A histidine next to an arginine, the signature pairing of the histidine phosphatase family, marked the site addressed on PhoE, a broad specificity phosphatase from Clostridium. The binder was a helical miniprotein of 66 residues. All structures were computed, and calculation rather than experiment decided whether a mutation strengthened binding, weakened it or left it alone.

The target sequence: MSNITTVLLIRHADIDIPDGVVDENSISLNSSGEKRAQDLVNIVEKAPISAVYTSNIHRSIQTAQPIFDRLHSSIEHKKIDSPEKIAEDILSNYKGQNVLVIHHSNTVPEIIQILSNKIVEISGFDDFYIVNIYTSDNNENKYTNVVHLKYGD

The starting binder: NNLSKKEIKMEEVVMEVLRYKKSKGIKSMDVLFHVLERLAKKNGLSKEDFRKMQKRFAELVKELEN

Here is the predicted structure of the unmutated complex.
């Protein structure tokens, strides 16, 4: 079993904000967002990833869908809204593995802070964070590393 | 010599998004951050300005909830 857990984290892909009153939970990806979600598959296909975490919000789930459509692997889909519960679930169930988190501009930084004690920001739809978590065999020592990349066009 | 013209514009945009939040009943900070980004761009503000505005907006929302 690897002592390194790798967490890939992004915000859901691109949306537009309508002028009128809308159900904010039902906002779909725009055409740029659909393309970004397709591009995401190429980026993560060789990781490999064992699970994708989304919120219960449509745009988060929609961003994950091309992974499940195109990879046809035994990747688990976990819908969890709470940053604390996501962090707990990752460390309990995917130690030594790679996972992908597709969440929101406010919650991705919260998840990263919980996992790493580091403060980061999401300022767009193209931020791609990697958190590597080393835990010693007896779980007494923990070290984290946070990498900030950009992806897509 | 207190607040620059840019700092005043930044605060005006932050307050505009806060009023938008209240008038539309939007609860998602994720959606509100996107509105803030769009208005920052419309007003010629930089990405660094936006990061400061994002922090300021989040602080104001937290204060109003308490």
């Amino acid at each position: 079993m690897s002592n390194i857990t790798t967490v890939l984290l992004i915000r859901h892909a691109d949306i537009d904000i309508p002028d009128g009153v809308v159900d904010e939970n039902s906002i779909s990806l725009n055409s740029s967002g659909e393309k970004r979600a397709q591009d995401l598959v190429n980026i993560v296909e060789k990781a490999p990833i064992s699970a994708v975490y989304t919120s219960n919000i449509h745009r988060s789930i929609q961003t994950a869908q091309p992974i499940f459509d195109r990879l046809h692997s035994s990747i688990e889909h976990k819908k969890i809204d709470s940053p604390e519960k996501i962090a707990e679930d990752i460390l309990s169930n995917y130690k030594g593995q790679n996972v992908l988190v597709i969440h929101h501009s406010n919650t991705v930084p919260e998840i990263i802070q919980i996992l790493s004690n580091k403060i980061v920001e999401i300022s767009g739809f193209d931020d791609f964070y990697i958190v590597n978590i080393y835990t010693s065999d007896n779980n007494e020592n923990k070290y984290t590393n946070v990498v900030h990349l950009k992806y897509g066009d | 010599n207190n607040l620059s013209k840019k700092e005043i514009k930044m605060e005006e945009v932050v307050m505009e998004v806060l009023r938008y939040k209240k008038s539309k009943g939007i609860k998602s900070m994720d959606v509100l951050f996107h509105v803030l980004e769009r208005l920052a761009k419309k007003n010629g503000l930089s990405k660094e300005d936006f990061r400061k505005m994002q922090k300021r907006f989040a602080e104001l929302v937290k204060e109003l909830e308490n």

That pair was the target's Arg11 and His12. The binder's Asp30, on its second helix, formed salt bridges with target Arg11 and Arg59 and hydrogen bonds with His12, His104 and Ser105. The same helix lay against the target's Ile15, Ile17 and Asn106. The loop before it reached target Glu24, and the third helix ran beside target residues Glu121 to Ser123. Each design was made from the best design so far and compared with it, and every mutation was in the binder.

The first design combined Lys27His, Asp30Gln, Phe50Asn and Arg51Leu, and predicted binding was far weaker. No reliable bound arrangement emerged. Neutral glutamine could not reproduce Asp30's salt bridges to the target's arginines, nor leucine that of Arg51 to target Glu121. Either loss might have mattered, but four simultaneous changes left the cause open.

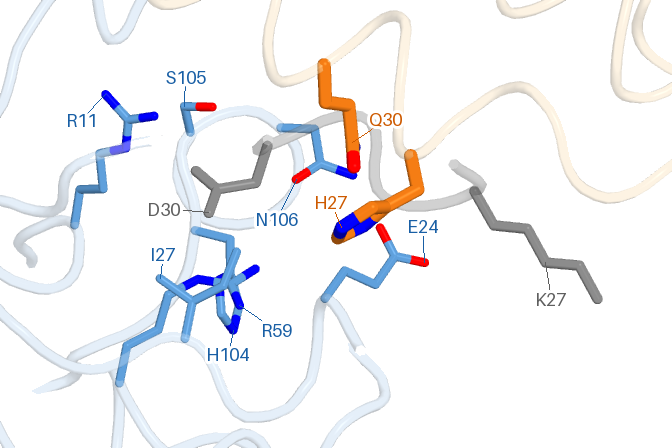
Asp30Gln and Lys27His laid onto the earlier pose near target Arg11, Glu24 and Arg59, with old side chains gray, new ones orange and target residues blue. Here and below, any dashes link polar atoms that lie close in one sampled model; only those that persist from model to model count as bonds in the text.

Ile26Val weakened predicted binding. Ile26, in the binder's loop, had only grazed target Glu24, yet with one carbon fewer the binder could not be placed with confidence. So slight a contact did not explain the result.

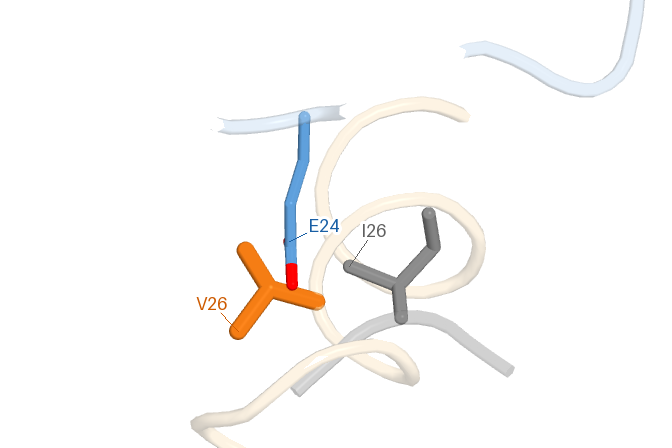
Ile26Val laid onto the earlier pose beside target Glu24.

With His34Trp, predicted binding fell sharply. The histidine, on the second helix, had hydrogen-bonded to the backbone of target Ile15 while nestling against Ile15, Ile17 and Phe125. The variant had no dependable pose, perhaps because the larger indole could not fit that space and keep the bond.

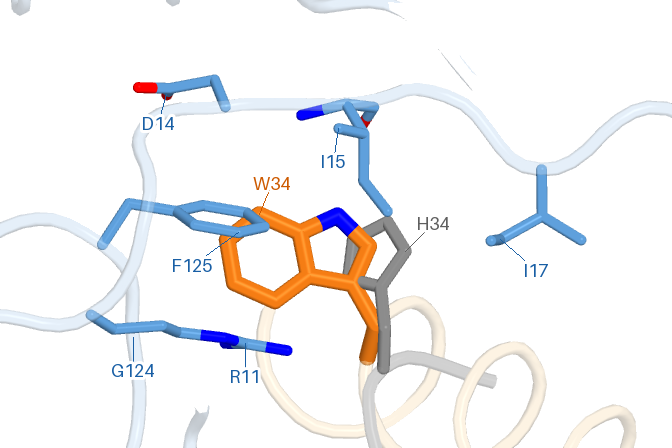
His34Trp laid onto the earlier pose among target Ile15, Ile17 and Phe125.

Val35Ile with Arg38Glu left predicted binding about the same, and neither was kept. Isoleucine rested against target Ile17 just as valine had. Arg38 had merely brushed target Asp16, and glutamate found no lasting partner, so the charge reversal apparently had little to disturb.

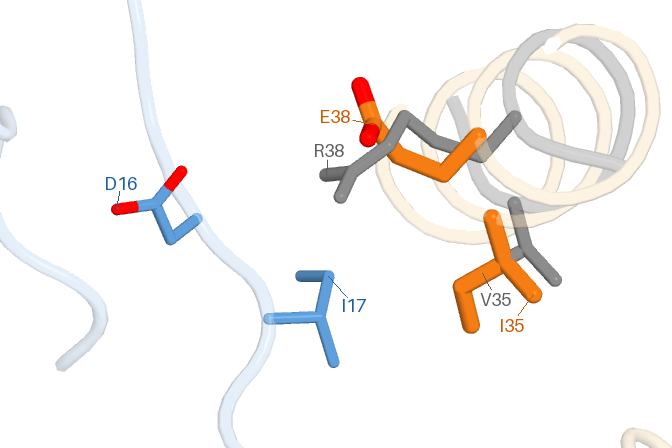
Val35Ile and Arg38Glu beside target Asp16 and Ile17.

Phe33Trp gave much weaker predicted binding. The phenylalanine, also on the second helix, had lain against target Ser105 and Asn106, and tryptophan left the placement uncertain. A larger ring probably crowded this polar patch.

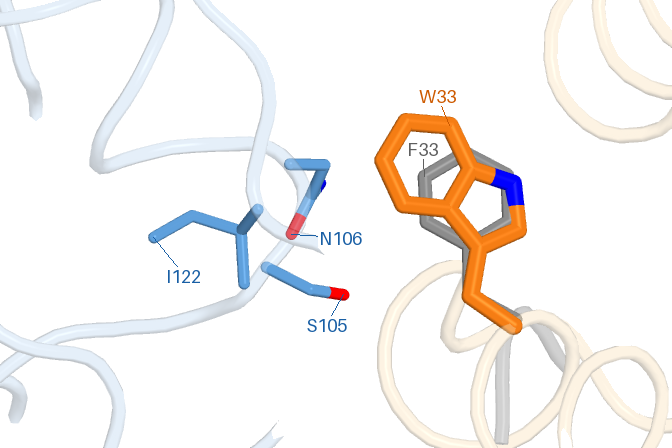
Phe33Trp near target Ser105, Asn106 and Ile122.

After Arg51Ile, binding was predicted to be far weaker, and no convincing complex formed. Arg51, on the third helix, had both leaned against target Glu121 and paired with its charge. Isoleucine could offer only nonpolar contact, suggesting that the binder at this stage relied on the salt bridge.

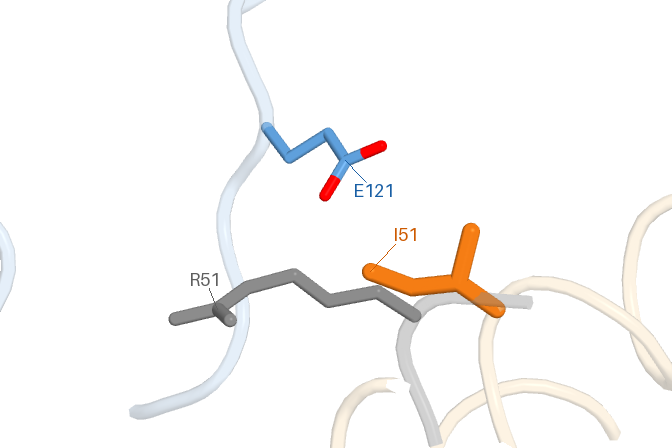
Arg51Ile laid onto the earlier pose beside target Glu121.

Arg51Glu likewise weakened predicted binding greatly. It put a negative charge where arginine had paired with target Glu121, and again the pose was unreliable. Repulsion was plausible, though the isoleucine result suggested that losing the arginine was enough.

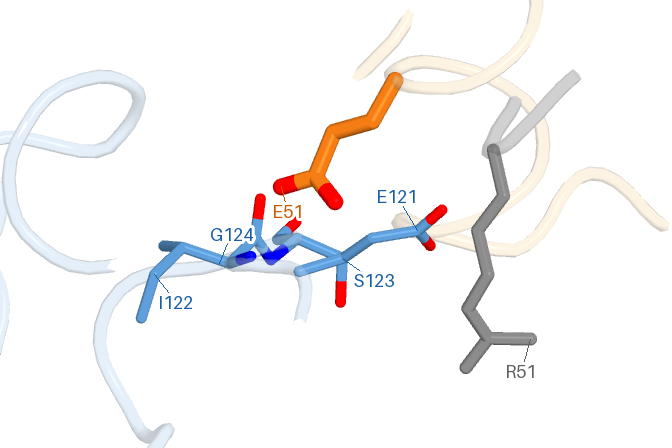
Arg51Glu laid onto the earlier pose near target Glu121 through Gly124.

Ser28Arg made predicted binding weaker, with no trustworthy placement. This loop serine had a backbone hydrogen bond to target Glu24, which another side chain could in principle retain. Arginine's bulk, or its charge near target Arg59, may have been the difficulty.

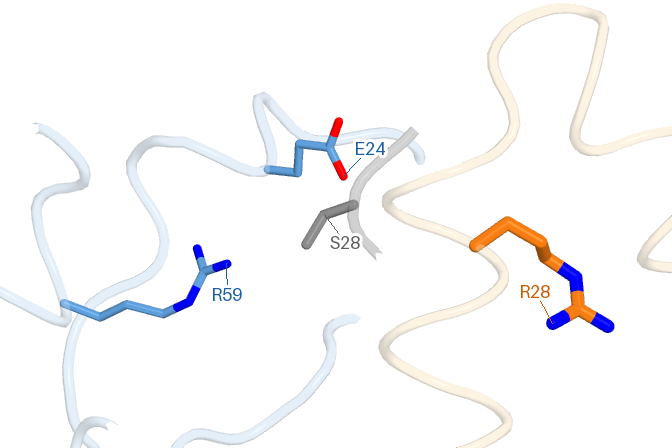
Ser28Arg laid onto the earlier pose near target Glu24 and Arg59.

Val31Leu, Glu37Asp and Arg38His together produced far weaker predicted binding and no settled pose. Val31 had sat against target Ile17, whereas Glu37 had only skimmed Ser123 and Gly124, and Arg38 only Asp16. Reshaping the firmest of these contacts was a possible cause, but it was not tested alone.

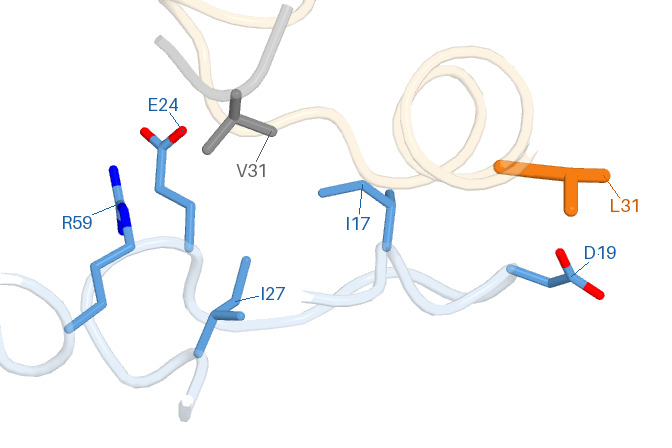
Val31Leu laid onto the earlier pose near target Ile17, Ile27 and Arg59.

Phe33Asn strengthened predicted binding, and this became the best design so far. Where the ring had simply rested against target Ser105 and Asn106, the small amide hydrogen-bonded to Ser105. The binder's Val31 also gained contact with target Ile27. Taken with the tryptophan result, this suggested that the patch preferred a compact polar partner to aromatic bulk.

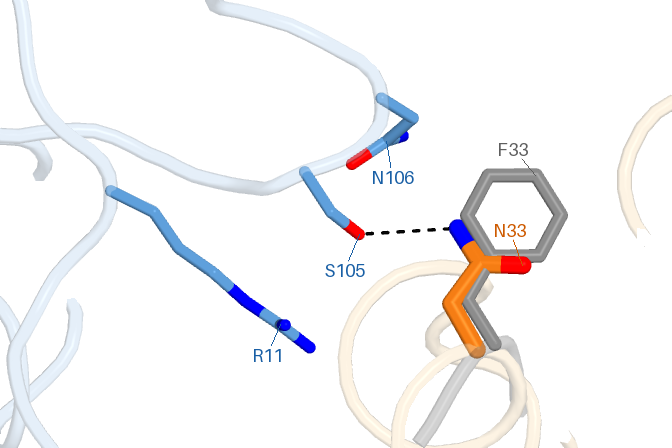
Phe33Asn near target Arg11, Ser105 and Asn106.

The next design carried Val35Lys, Gln54His and Ala58Lys. Predicted binding was stronger, and all three were carried forward. Lys35 kept the contact with target Ile17, presumably through its hydrocarbon stem. On the third helix, His54 lost glutamine's hydrogen bond to the backbone of target Ile122, and position 58 had no sustained contact before or after.

The gains appeared elsewhere: the binder's Tyr20 met target Ile17, its Lys24 met Asp19, and its Glu37 formed a salt bridge with Arg11, although its Val31 left Ile27. The binder may have settled differently, but no single mutation could be credited.

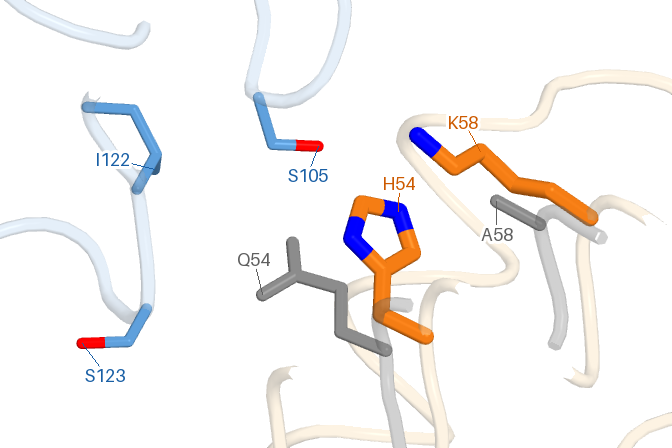
Gln54His and Ala58Lys with target Ser105, Ile122 and Ser123.

Val31Ile paired with Arg51Ile gave stronger predicted binding, and both were kept. Val31 had by then been touching target Pro18, and the larger isoleucine reached Glu24 and Arg59 as well. Arg51 had already lost its salt bridge to target Glu121, and isoleucine preserved the remaining contact. That may explain why a mutation so damaging earlier was now accommodated, though the accompanying change could also have offset a cost.

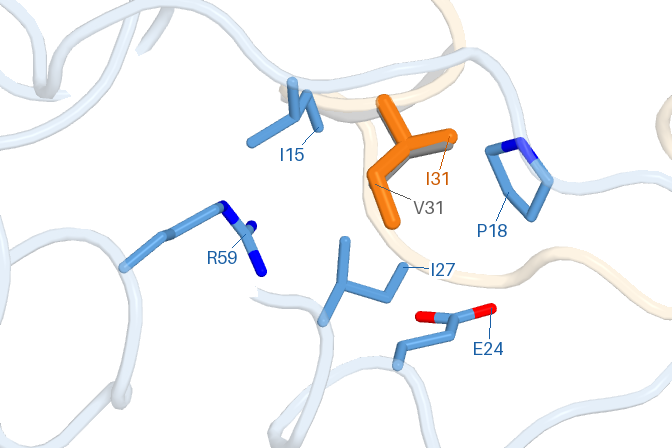
Val31Ile near target Pro18, Glu24 and Arg59.

Ile26Val, tried on this newer background, left predicted binding essentially unchanged and was not adopted. Isoleucine had grazed target Pro18, Gly20 and Glu24, and valine grazed only Glu24. The earlier penalty thus seemed to depend on the rest of the binder.

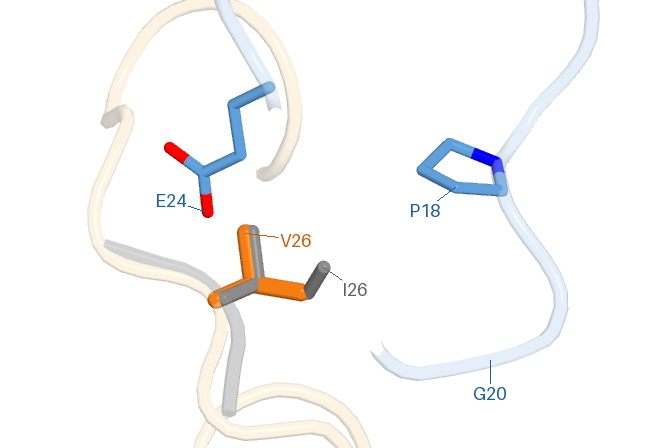
Ile26Val near target Pro18, Gly20 and Glu24.

With Phe50Val, predicted binding became stronger, giving a new best design so far. Valine kept this third-helix position against target Ser123. Meanwhile the binder's Ser28 gained a hydrogen bond to target Arg59, His34 gained contact with Ile15, and His54 bonded to the backbone of Ile122. Removing the ring may have let the helices seat more closely.

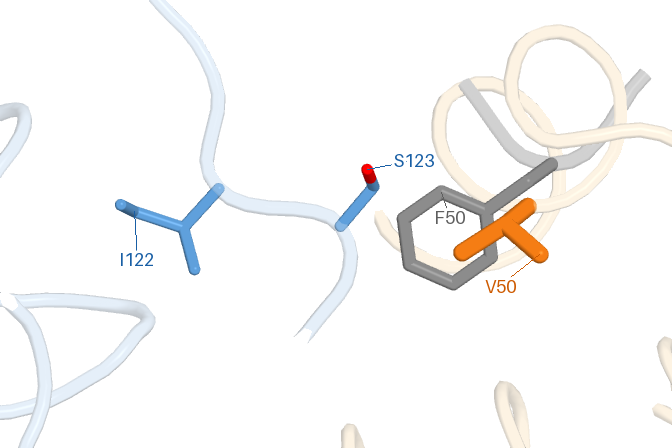
Phe50Val beside target Ile122 and Ser123.

Glu12Leu, Ile51Lys and His54Lys, introduced together, made predicted binding much weaker and the pose uncertain. The binder's Glu12, on the first helix, had no regular target contact. Ile51 had lain against target Glu121, and His54 had bonded to the backbone of Ile122. Restoring a positive charge near Glu121 did not carry this combination, whose members could not be judged separately.

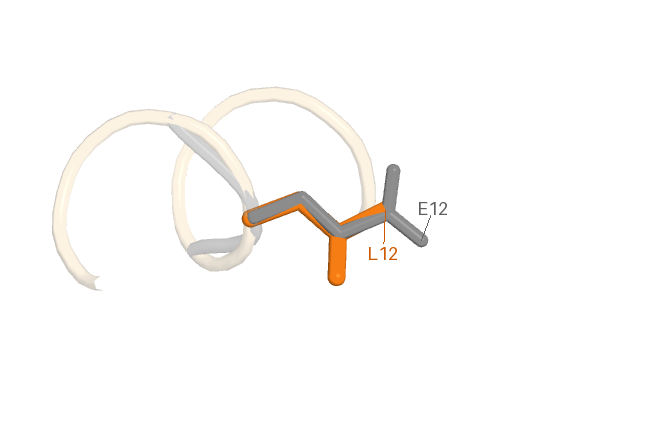
Glu12Leu laid onto the earlier pose, with no target residue close enough to be drawn.

For Ser28Ala, Met29Val and Ile31Leu, the prediction was far weaker binding, without a credible bound structure. Alanine lacked the hydroxyl that probably supplied Ser28's bond to target Arg59. Met29 had lightly touched Ser105 and Asn106, while Ile31 had fitted against Pro18, Glu24 and Arg59. Leucine at 31 had now appeared in two much weaker designs, though never alone.

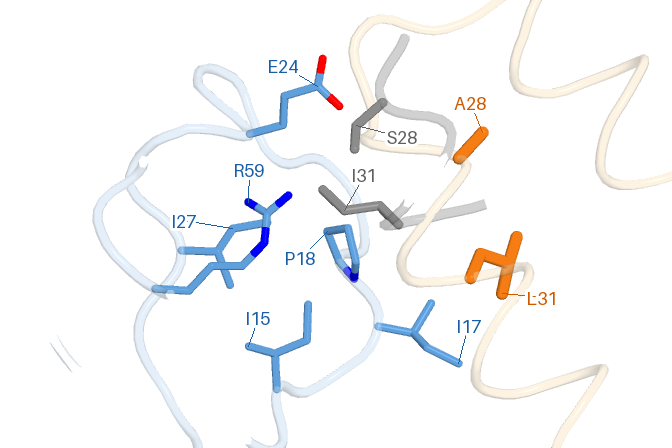
Ile31Leu and Ser28Ala laid onto the earlier pose near target Pro18, Glu24 and Arg59.

Ile26Asn with Arg38Phe weakened predicted binding. Asn26 lost the faint contact with target Glu24, while Phe38 lay against Ile17, as arginine had come to do. The binder's loop changed its bonding: Lys27 lost its backbone bond to Glu24, and Ser28 traded its bond to Arg59 for another to Glu24. A new salt bridge from binder Lys47 to target Asp126 evidently did not compensate.

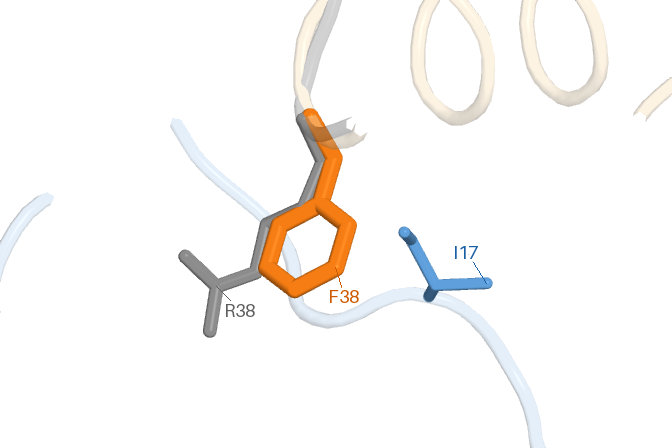
Arg38Phe beside target Ile17.

Asn33Phe and Lys35Ile together left predicted binding far weaker. The restored ring lay against target Ser105 and Asn106 without asparagine's hydrogen bond, and Ile35 scarcely reached Ile17. The binder shifted, losing Tyr20's contact with target Ile17, Ser28's bond to Arg59 and Asp30's backbone bond to Arg11. This agreed with the earlier preference for Asn33, although Ile35 may have contributed.

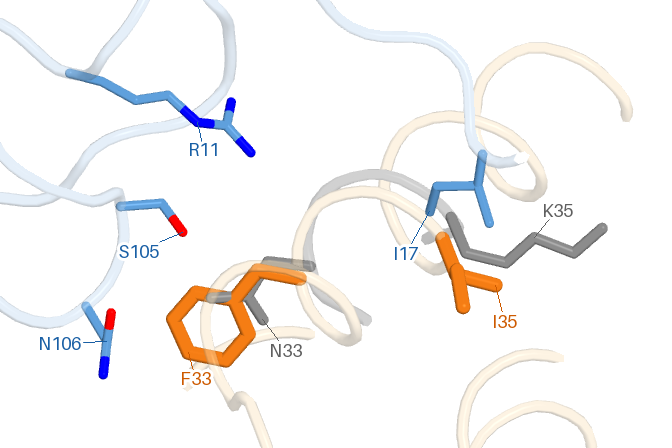
Asn33Phe and Lys35Ile with target Arg11, Ile17, Ser105 and Asn106.

Val13Leu, Lys24Met, Ile26Val and Arg38Ile yielded stronger predicted binding, and all four were retained. On the first helix, position 13 stayed clear of the target, while Met24 settled against target Gly20, which lysine had only brushed. Val26 still grazed target Glu24, and Ile38 offered Ile17 a nonpolar partner. Binder Ile51 gained contact with Ser123, while Tyr20 left Ile17 and Ile31 left Glu24. Better nonpolar fit was a reasonable reading, but the gain belonged to the group.

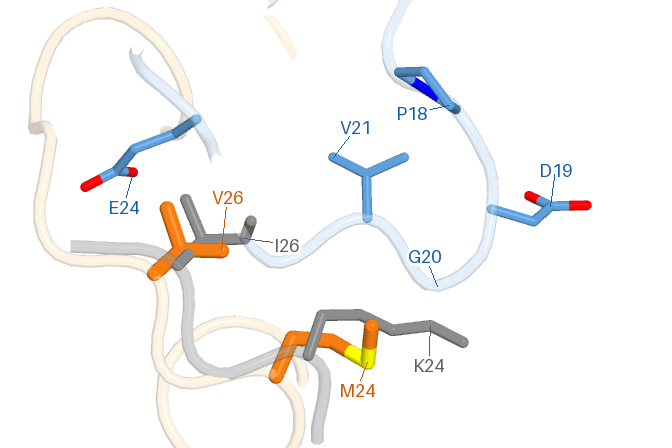
Lys24Met and Ile26Val near target Pro18 through Val21 and Glu24.

This was the best design overall, with a confidently modelled interface and far stronger predicted binding than the start.

Its sequence: NNLSKKEIKMEELVMEVLRYKKSMGVKSMDILNHKLEILAKKNGLSKEDVIKMHKRFKELVKELEN

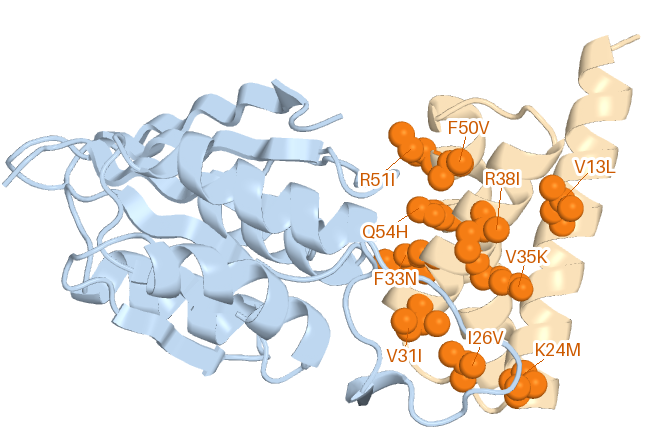
The final complex, with the target pale blue, the binder pale orange and side chains that differ from the start shown as orange spheres.

The predictions favored a binder with a polar centre. Asp30 supplied a carboxylate to the target's Arg11, Arg59 and neighbouring histidines, although it was never mutated alone, and Glu37 added another salt bridge to Arg11. Small, polar Asn33 suited target Ser105, while His34 both bonded to the backbone of Ile15 and fitted against Ile17 and Phe125. The backbone of binder residues 27 and 28 held target Glu24, with serine preferred to arginine at 28.

Around that centre, the favored designs presented aliphatic surfaces: Met24 against target Gly20, Ile31 against Arg59, Lys35 and Ile38 against Ile17, and Val50 and Ile51 along Glu121 and Ser123. His54 bonded to the backbone of target Ile122. Arginine at 51 mattered early, but the final design paired Glu121 with Lys55 instead. The predictions argued against aromatic rings at 33 and 50, tryptophan at 34, glutamate at 51 and, less certainly, leucine at 31.